# Fitting a Helical Minibinder to a Rice Protein

A surface that mixes exposed hydrophobic side chains, bare backbone and charged groups poses a chemical problem: a binder must cover the greasy parts without stranding polar groups away from water. The site considered here was such a surface, on a rice (Oryza) protein known as "Expressed protein", possibly a single domain of it. All structures below were computed models of the complex, and all binding outcomes were predictions, not measurements.

Target sequence: MDVTFQMWAGGALLGARKGRSFTAEIGSTSSLQRMKTAVMNQEGFPVQHQRPFFGGVEMQEKGDDTTREYSIVKGSTIDLLIPYRYRGAAADR

Starting binder, 85 residues: MDLLDELQEFDDPKDALKYLKKEIKENGENIDFKKLRSKLIKGIKEQKKIIKENPQMRKIPLKMYKKAKKYYKKIFKLIDEAIAN

Predicted complex (target, then binder):
């Protein structure tokens, strides 16, 4: 299923800056780790620096059914928070 | 290189404040405090504009801004004291 990732580059003092969005194919049942790995392979952000949020809540690993546990469906938007040092890679092209 | 960018590399505003205190003590004569103050004010205005223009904005940027806001008074006090001295 195609899922949209909206990027945010976050820093300690000035909140988050809205970045570009991208679409990635994510399994209808997928672990959080597998989703982060797909994003890393496509966009280059290391797994350990990815903080995905859905519905304003940071996603936690729920095993192989994590995307289903969060009710992520085709056309869903996940907010992806990354560290400020990646702000160049997050910028709109 | 840019002190404001260095402060933004922290995840927690408490740690950014600690770093600023250290930089003032160790390298204060090399810091353009008026420029730092101006850039910080400009950045805060930009973030307020983003929040105002997106009233249904996702909670993450707003939550991060609110956490940082608790430290702005202390940060500006340090900067203003450094300018005065």
């Amino acid at each position: 299923m195609d899922v949209t990732f909206q990027m945010w580059a976050g820093g300690a003092l000035l909140g988050a800056r809205k970045g570009r969005s991208f679409t990635a194919e994510i399994g209808s049942t997928s672990s959080l780790q597998r989703m982060k790995t797909a994003v890393m392979n496509q966009e280059g952000f290391p797994v350990q620096h990815q903080r995905p949020f859905f519905g304003g809540v940071e996603m936690q690993e729920k095993g192989d059914d994590t995307t289903r546990e969060y009710s992520i469906v085709k056309g869903s938007t996940i907010d992806l928070l990354i560290p400020y040092r990646y702000r160049g890679a997050a910028a709109d092209r | 290189m840019d002190l404001l960018d260095e402060l933004q590399e922290f995840d927690d505003p408490k740690d950014a404040l600690k770093y600023l205190k250290k930089e003032i003590k160790e390298n204060g004569e090399n810091i353009d405090f008026k420029k730092l103050r101006s850039k910080l004010i400009k950045g805060i205005k930009e973030q307020k504009k983003i929040i105002k223009e997106n009233p249904q904005m996702r909670k993450i940027p707003l939550k991060m801004y609110k956490k940082a806001k608790k430290y702005y008074k202390k940060i500006f006090k340090l900067i203003d004291e450094a300018i005065a001295n």

In the starting model, the binder's first helix lay along the target loop from Gly11 to Gly15 and reached target Tyr84, Arg85 and Arg87. Its third helix met target Arg17, and its fourth crossed the strands bearing target Trp8, Phe53 and Leu81. Each design below made substitutions in the best binder so far, called the working design, and was compared with it.

## Design 1: Ile60→Leu

Here is what Ile60→Leu did to this binder: it raised predicted affinity. In the fourth helix, isoleucine had rested against target Phe53, whereas leucine reached target Trp8 as well. Moving the side chain's branch outward probably improved its fit against these rings. Binder Asp11 also gained a salt bridge to target Arg51, although binder Asp5 left target Tyr84. Leu60 was carried forward.

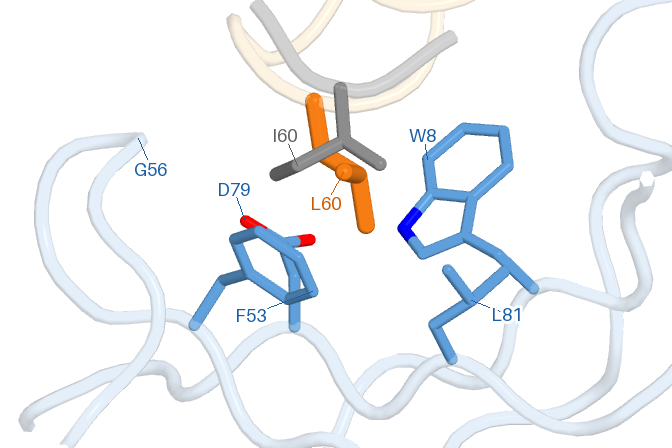
Ile60→Leu, with the old side chain gray, the new one orange, and target Trp8, Phe53, Gly56, Asp79 and Leu81 blue. Here and below, any dashes link polar atoms that lie close in one sampled model; the discussion ignores those that don't recur across predictions.

## Design 2: Ile50→Val + Leu60→His

Ile50→Val + Leu60→His weakened predicted binding. In the third helix, Ile50 had only grazed the target, while valine met target Trp8. His60 kept target Phe53 but exchanged Trp8 for Leu81. Polar histidine may have suited this hydrophobic patch less than leucine, but the two substitutions were not separated. Neither was kept.

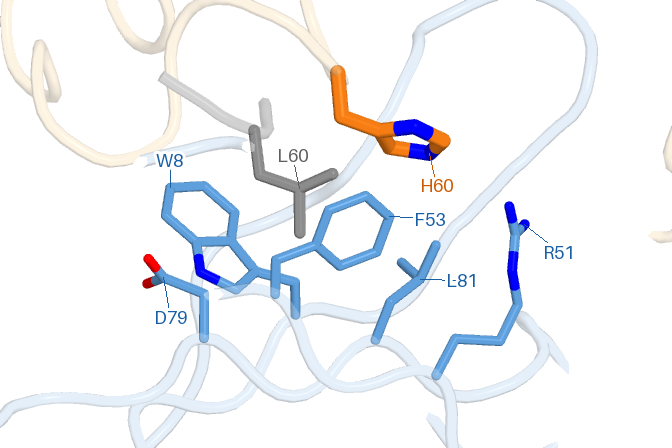
Leu60→His among target Trp8, Arg51, Phe53, Asp79 and Leu81.

## Design 3: Gln8→Asp + Met64→Phe

With Gln8→Asp + Met64→Phe, predicted affinity fell far below that of the working design. Gln8, in the first helix, had hydrogen-bonded to the backbone of target Ala12, Leu13 and Leu14. Met64, in the fourth, had covered target Gly10, Gly11, Gly15, Ala16 and Leu81. The variant could not be placed reliably, so its contacts were unknown. Aspartate lacks glutamine's reach and hydrogen-bond donor, and phenylalanine lacks methionine's flexibility; either could have spoiled the fit.

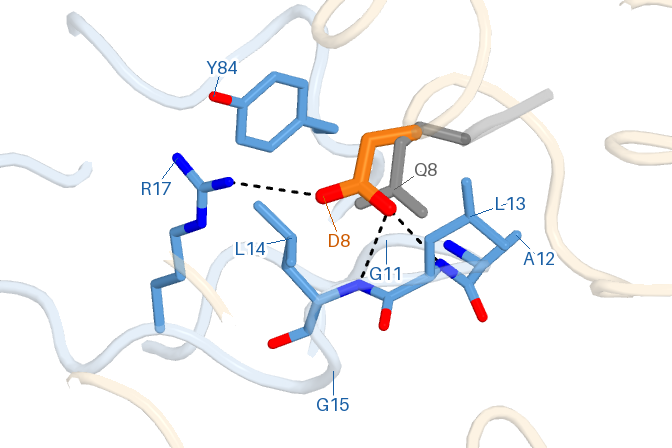
Gln8→Asp beside target Gly11 through Gly15, Arg17 and Tyr84.

## Design 4: Gln56→Lys

Gln56→Lys lowered this binder's predicted affinity. Position 56 lay in the loop before the fourth helix, where neither side chain made lasting contact with the target. The contacts therefore did not explain the loss, and the working design stood.

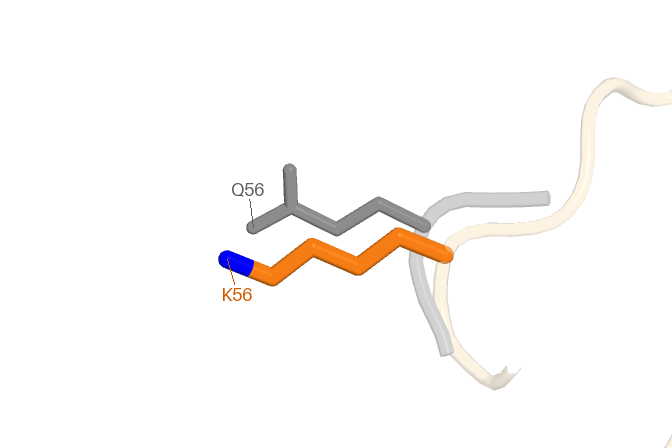
Gln56→Lys, with no target residue near enough to be drawn.

## Design 5: Glu9→Trp + Met64→His

Glu9→Trp + Met64→His greatly weakened predicted binding, and no dependable arrangement of the complex emerged. Tryptophan could not reproduce the salt bridge from Glu9, in the first helix, to target Arg85. Histidine put a polar ring where methionine had covered the glycine-rich surface. Either substitution might have been responsible.

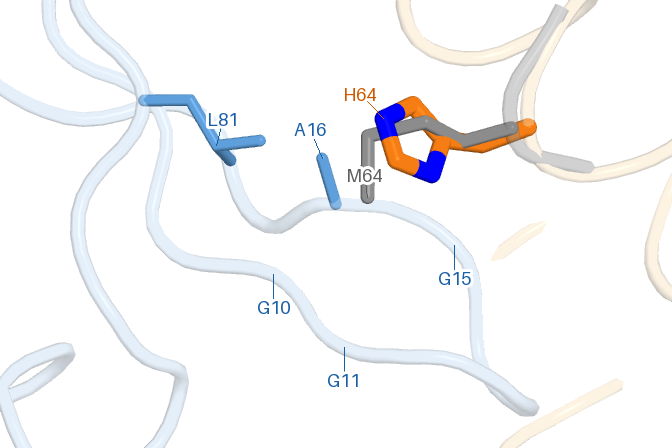
Met64→His laid onto the earlier design's pose, with target Gly10, Gly11, Gly15, Ala16 and Leu81.

## Design 6: Glu46→Arg + Arg58→Ala

After Glu46→Arg + Arg58→Ala, computed affinity was diminished relative to the working design. Glu46, in the third helix, had formed a salt bridge with target Arg17. Arg58, in the fourth, had formed one with target Asp79 while leaning on Trp8 and Thr77. Neither replacement held a steady contact, and binder Gly43 and Gln47 lost their hydrogen bonds to target Arg17. Lost charge pairing at either position was a plausible cause.

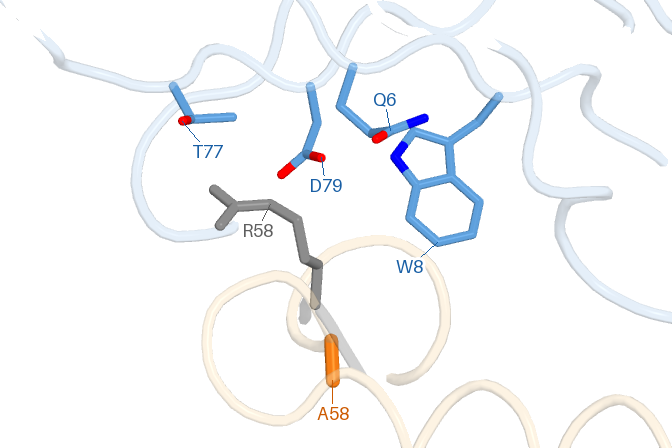
Arg58→Ala near target Gln6, Trp8, Thr77 and Asp79.

## Design 7: Asp11→Asn + Glu46→Tyr

The effect of Asp11→Asn + Glu46→Tyr was to lower predicted affinity. Both substitutions removed a negative charge facing a target arginine. Asn11, in the loop after the first helix, merely brushed target Ala12 and Arg51, and Tyr46 found no stable partner. Both salt bridges disappeared, as did the hydrogen bonds from binder Gly43 and Gln47 to target Arg17. The cost could not be assigned to one position.

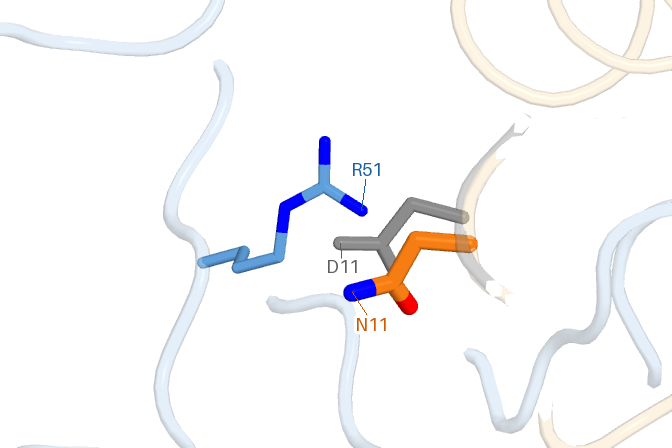
Asp11→Asn beside target Arg51.

## Design 8: Tyr72→Trp

Tyr72→Trp weakened modelled binding. From the fourth helix, both side chains hydrogen-bonded to the backbone of target Leu13. Elsewhere, binder Asp5 regained target Tyr84, but the hydrogen bonds to target Arg17 were lost and binder Met64 left target Gly11. The larger ring may have preserved its own bond by shifting the binder.

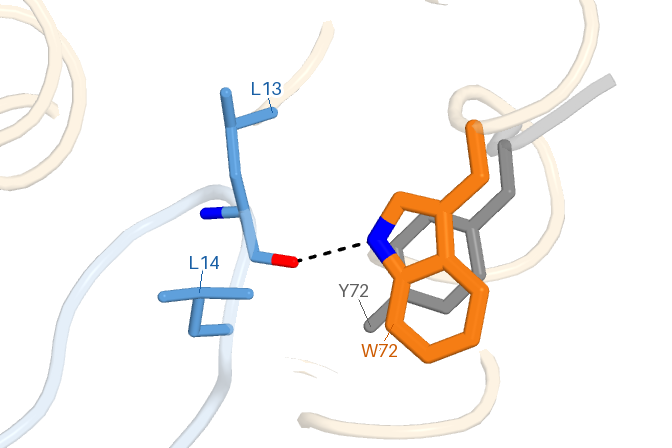
Tyr72→Trp next to target Leu13 and Leu14.

## Design 9: Arg58→Asp + Tyr65→Phe

Arg58→Asp + Tyr65→Phe left predicted affinity below that of the working design. Asp58 still touched target Trp8, but it set a negative charge beside target Asp79, where arginine had made a salt bridge. Position 65, also in the fourth helix, only skimmed the target before and after. Repulsion was the likelier explanation, though it was not tested alone.

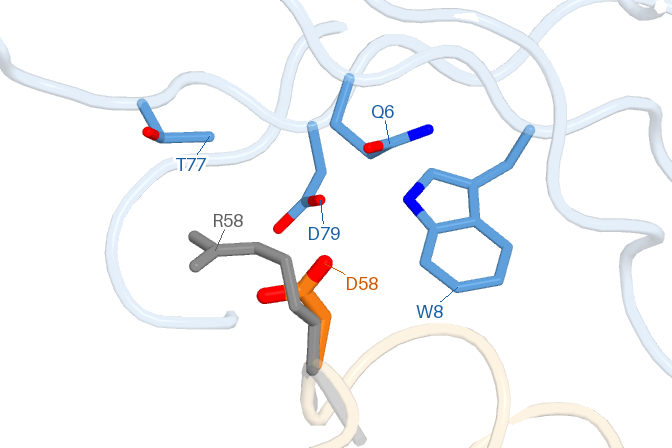
Arg58→Asp near target Gln6, Trp8, Thr77 and Asp79.

## Design 10: Met64→Glu

Here is what Met64→Glu did: it lowered predicted affinity. Methionine's broad contact with the target's glycines, Ala16 and Leu81 shrank to glancing contact with Gly15 and Arg51. Glycines leave a shallow surface on which a flexible, nonpolar chain can lie, whereas a carboxylate is costly to remove from water. This interpretation was also consistent with the designs containing Phe64 and His64.

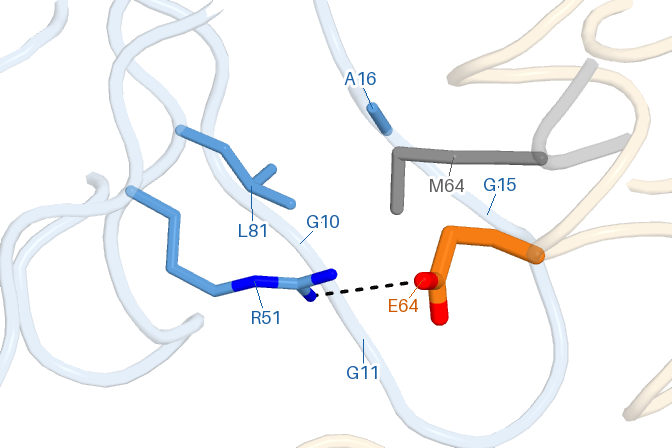
Met64→Glu with target Gly10, Gly11, Gly15, Ala16, Arg51 and Leu81.

## Design 11: Leu4→Tyr + Ile44→Leu

Leu4→Tyr + Ile44→Leu sharply weakened predicted binding. Local contacts explained little: position 4, in the first helix, still lay against target Leu14, and position 44, in the third, still grazed it. However, binder Gln8 lost its packing against target Leu13, and binder Asp11 and Pro13 parted from target Arg51 and Ala12, respectively. Tyrosine's bulk may have displaced the first helix, but Leu44 could not be excluded.

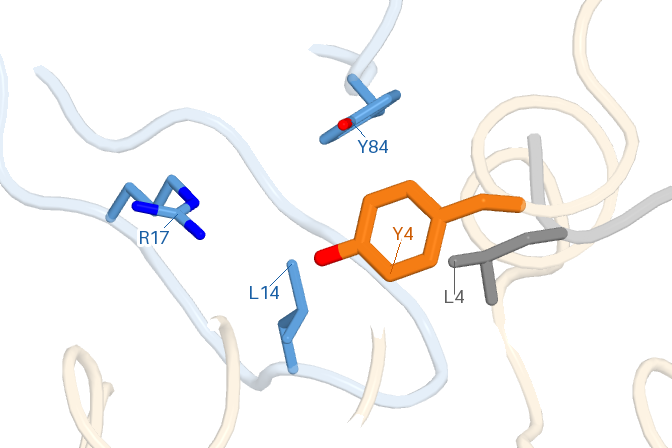
Leu4→Tyr near target Leu14, Arg17 and Tyr84.

## Design 12: Asp11→His

With Asp11→His, the working design's predicted affinity was roughly retained. Histidine replaced the salt bridge to target Arg51 with a hydrogen bond and direct packing, apparently an even exchange. A negative charge thus seemed dispensable here, but with no clear gain, Asp11 stayed.

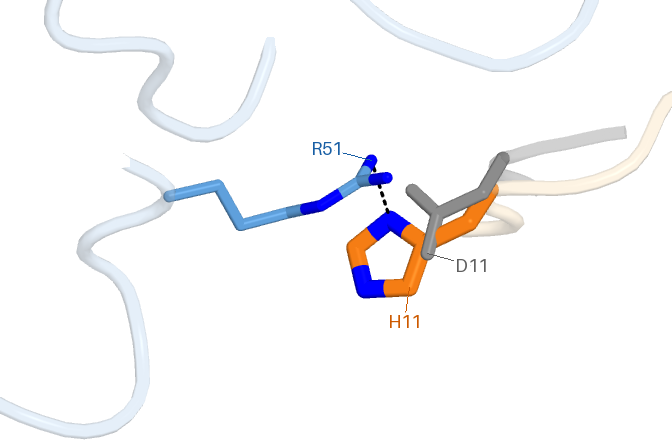
Asp11→His beside target Arg51.

## Design 13: Gln56→Lys + Pro61→Leu

Gln56→Lys + Pro61→Leu raised this binder's predicted affinity greatly. Where glutamine had lacked a partner, Lys56 lay against target Gly55 and formed a salt bridge with Asp79. Leu61, in the fourth helix, touched target Trp8 as proline had. Binder Asp5 gained contacts with target Tyr84 and Arg87, while salt bridges to target Arg17, Arg51 and Arg85 were lost.

Lys56 alone had been unfavorable in design 4, so Leu61 made the difference between those two variants. Replacing proline, which restricts the backbone and lacks an amide hydrogen, may have let the helix and preceding loop settle so that lysine could reach its partner. Leu61 was never tried without Lys56, and both entered the working design.

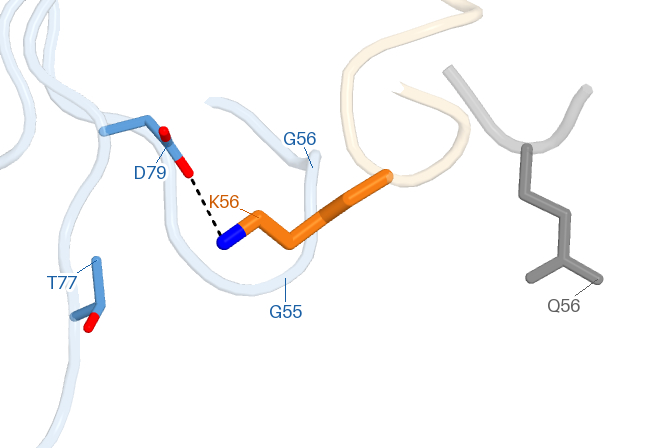
Gln56→Lys, with the old binder laid onto the new pose, near target Gly55, Gly56, Thr77 and Asp79.

## Design 14: Ala16→Leu + Leu60→Tyr

Ala16→Leu + Leu60→Tyr had little effect on predicted binding. Leu16, in the second helix, met target Leu13 just as alanine had. Tyr60 preserved leucine's contacts, by now target Phe53 and Leu81, and added a hydrogen bond to target Arg51. Both positions seemed to have room for more bulk, but the pair offered no net benefit and was not adopted.

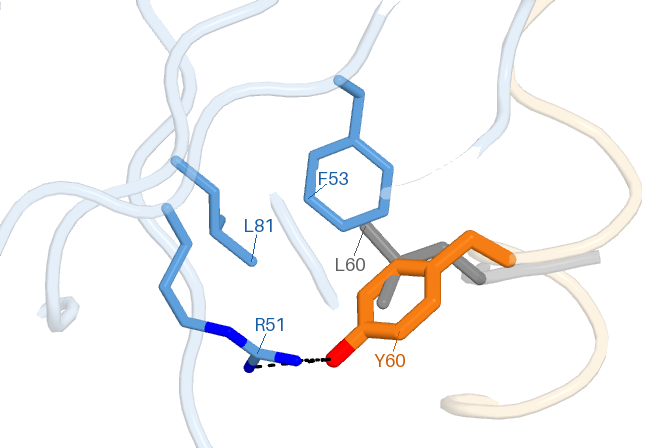
Leu60→Tyr among target Arg51, Phe53 and Leu81.

## Design 15: Asp11→Trp

After Asp11→Trp, computed affinity was diminished relative to the working design. Aspartate had by then only fringe contacts, whereas tryptophan spread across target Gly10, Gly11, Leu81, Ile82 and Pro83. Meanwhile binder Gln8 lost its backbone-to-backbone hydrogen bond with target Ala12, and binder Glu9 its salt bridge with target Arg87. The new packing apparently did not repay what it displaced.

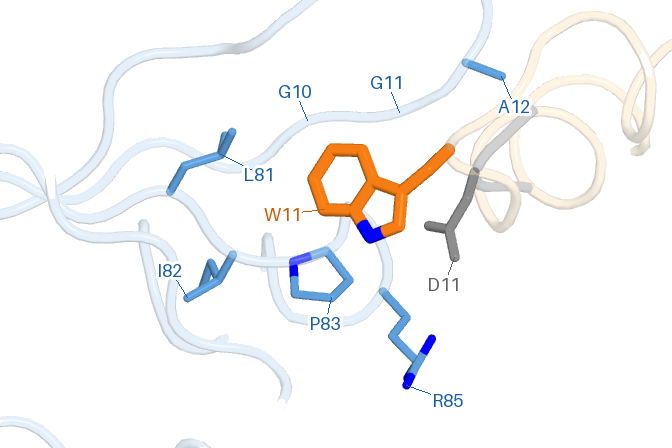
Asp11→Trp with target Gly10, Gly11, Ala12, Leu81, Ile82, Pro83 and Arg85.

## Design 16: Asn54→Glu + Ala68→Trp

The effect of Asn54→Glu + Ala68→Trp was a large drop in predicted affinity. In the binder's loop, Glu54 turned a hydrogen bond with target Lys18 into a salt bridge. In the fourth helix, Trp68 kept alanine's contact with target Leu13 and bonded to the backbone of target Ala12, while binder Gln8 lost its hydrogen bonds to that residue. The indole may have crowded Gln8 aside, although neither substitution was examined alone.

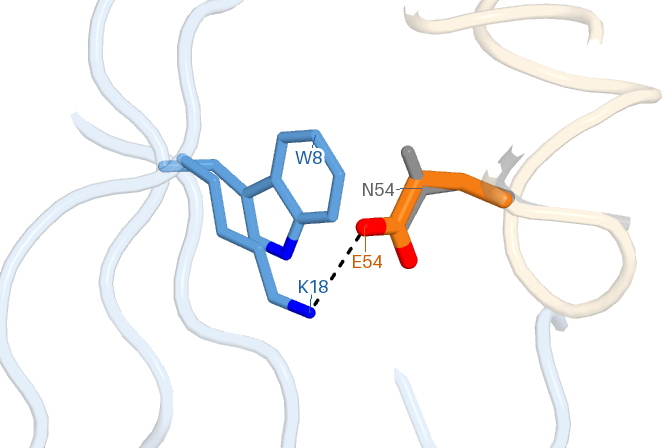
Asn54→Glu beside target Trp8 and Lys18.

## Design 17: Ile50→Met + Met57→Arg

Ile50→Met + Met57→Arg greatly weakened modelled binding. Met50 stayed on target Trp8 but exchanged Arg17 for Lys18. In the loop, Arg57 gained a salt bridge to target Asp79 and gave up methionine's contact with target Phe53. Hydrogen bonds from the binder's backbone to target Ala12 and Arg17 also vanished. Trading hydrophobic cover for another positive charge beside binder Lys56 may have been costly, though Met50 could have contributed.

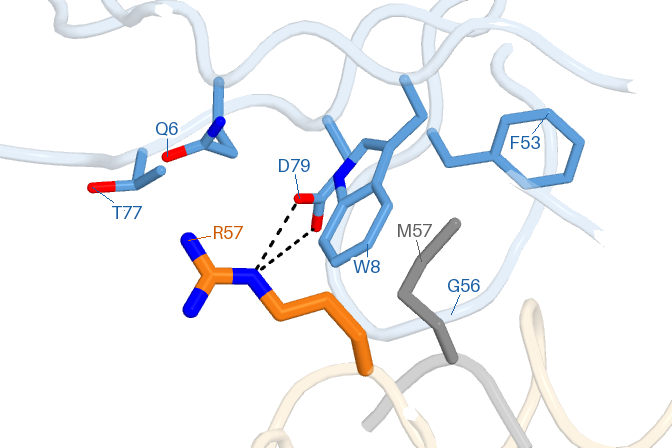
Met57→Arg near target Trp8, Phe53, Thr77 and Asp79.

## Design 18: Ile44→Val

With Ile44→Val, predicted affinity stayed about level with the working design. Both side chains only brushed target Leu14 from the third helix, so removing one carbon probably changed little. Ile44 was retained.

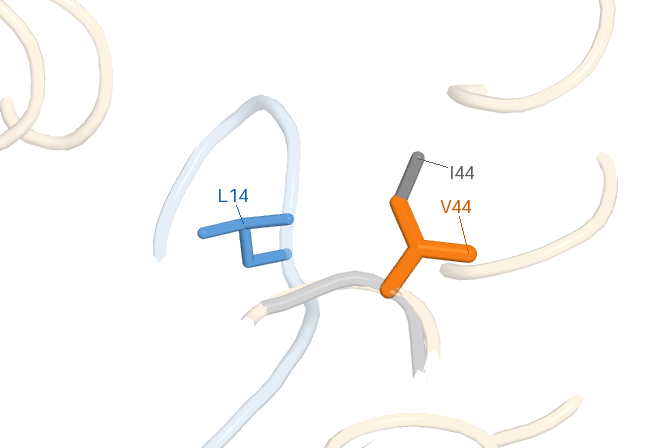
Ile44→Val beside target Leu14.

## The resulting binder

The best binder overall was design 13, which carried Gln56→Lys + Ile60→Leu + Pro61→Leu and was predicted to bind far better than the start.

Final sequence: MDLLDELQEFDDPKDALKYLKKEIKENGENIDFKKLRSKLIKGIKEQKKIIKENPKMRKLLLKMYKKAKKYYKKIFKLIDEAIAN

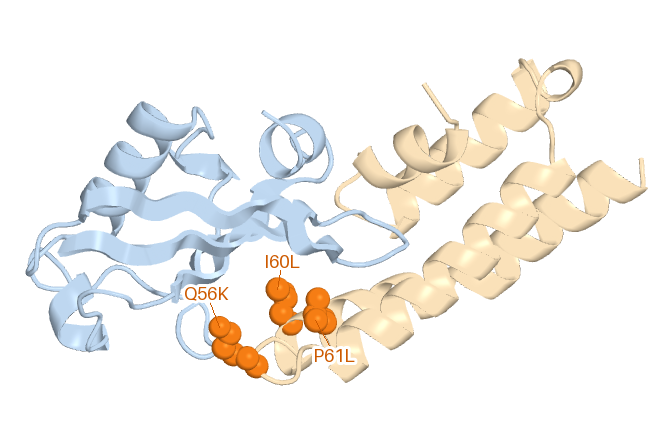
The whole final complex, with the target pale blue, the binder pale orange and the side chains that differ from the start as orange spheres.

## What this target wants from a binder

Along the target's Gly11 to Gly15 loop, the predictions favored hydrogen bonds to the backbone, surrounded by nonpolar packing. Binder Gln8, Tyr72 and the backbone of Phe10 supplied the bonds. Binder Leu4, Leu7, Ala16, Ala68 and Ile75 covered the loop's leucines, and flexible Met64 lay on the glycine-rich surface.

Over target Trp8, Phe53 and Leu81, they favored hydrophobic side chains at binder positions 50, 57, 60 and 61, with Lys56 reaching target Asp79 when accompanied by Leu61. Around the rim they favored complementary charges: binder Asp5 and Glu9 near target Arg87, and binder Glu46 near target Arg17. Individual salt bridges could nevertheless be given up, and the binder tolerated His11, Val44, and Leu16 together with Tyr60.

The predictions argued against a carboxylate at binder position 64 and tryptophan at 11 or 72. Less certainly, because these came in paired substitutions, they also disfavored large rings at 4 or 68, rings at 64, aspartate at 8 or 58, and arginine at 57. Added bulk or a new salt bridge was a poor bargain in these models when it came with the loss of Gln8's hydrogen bonding to the target loop.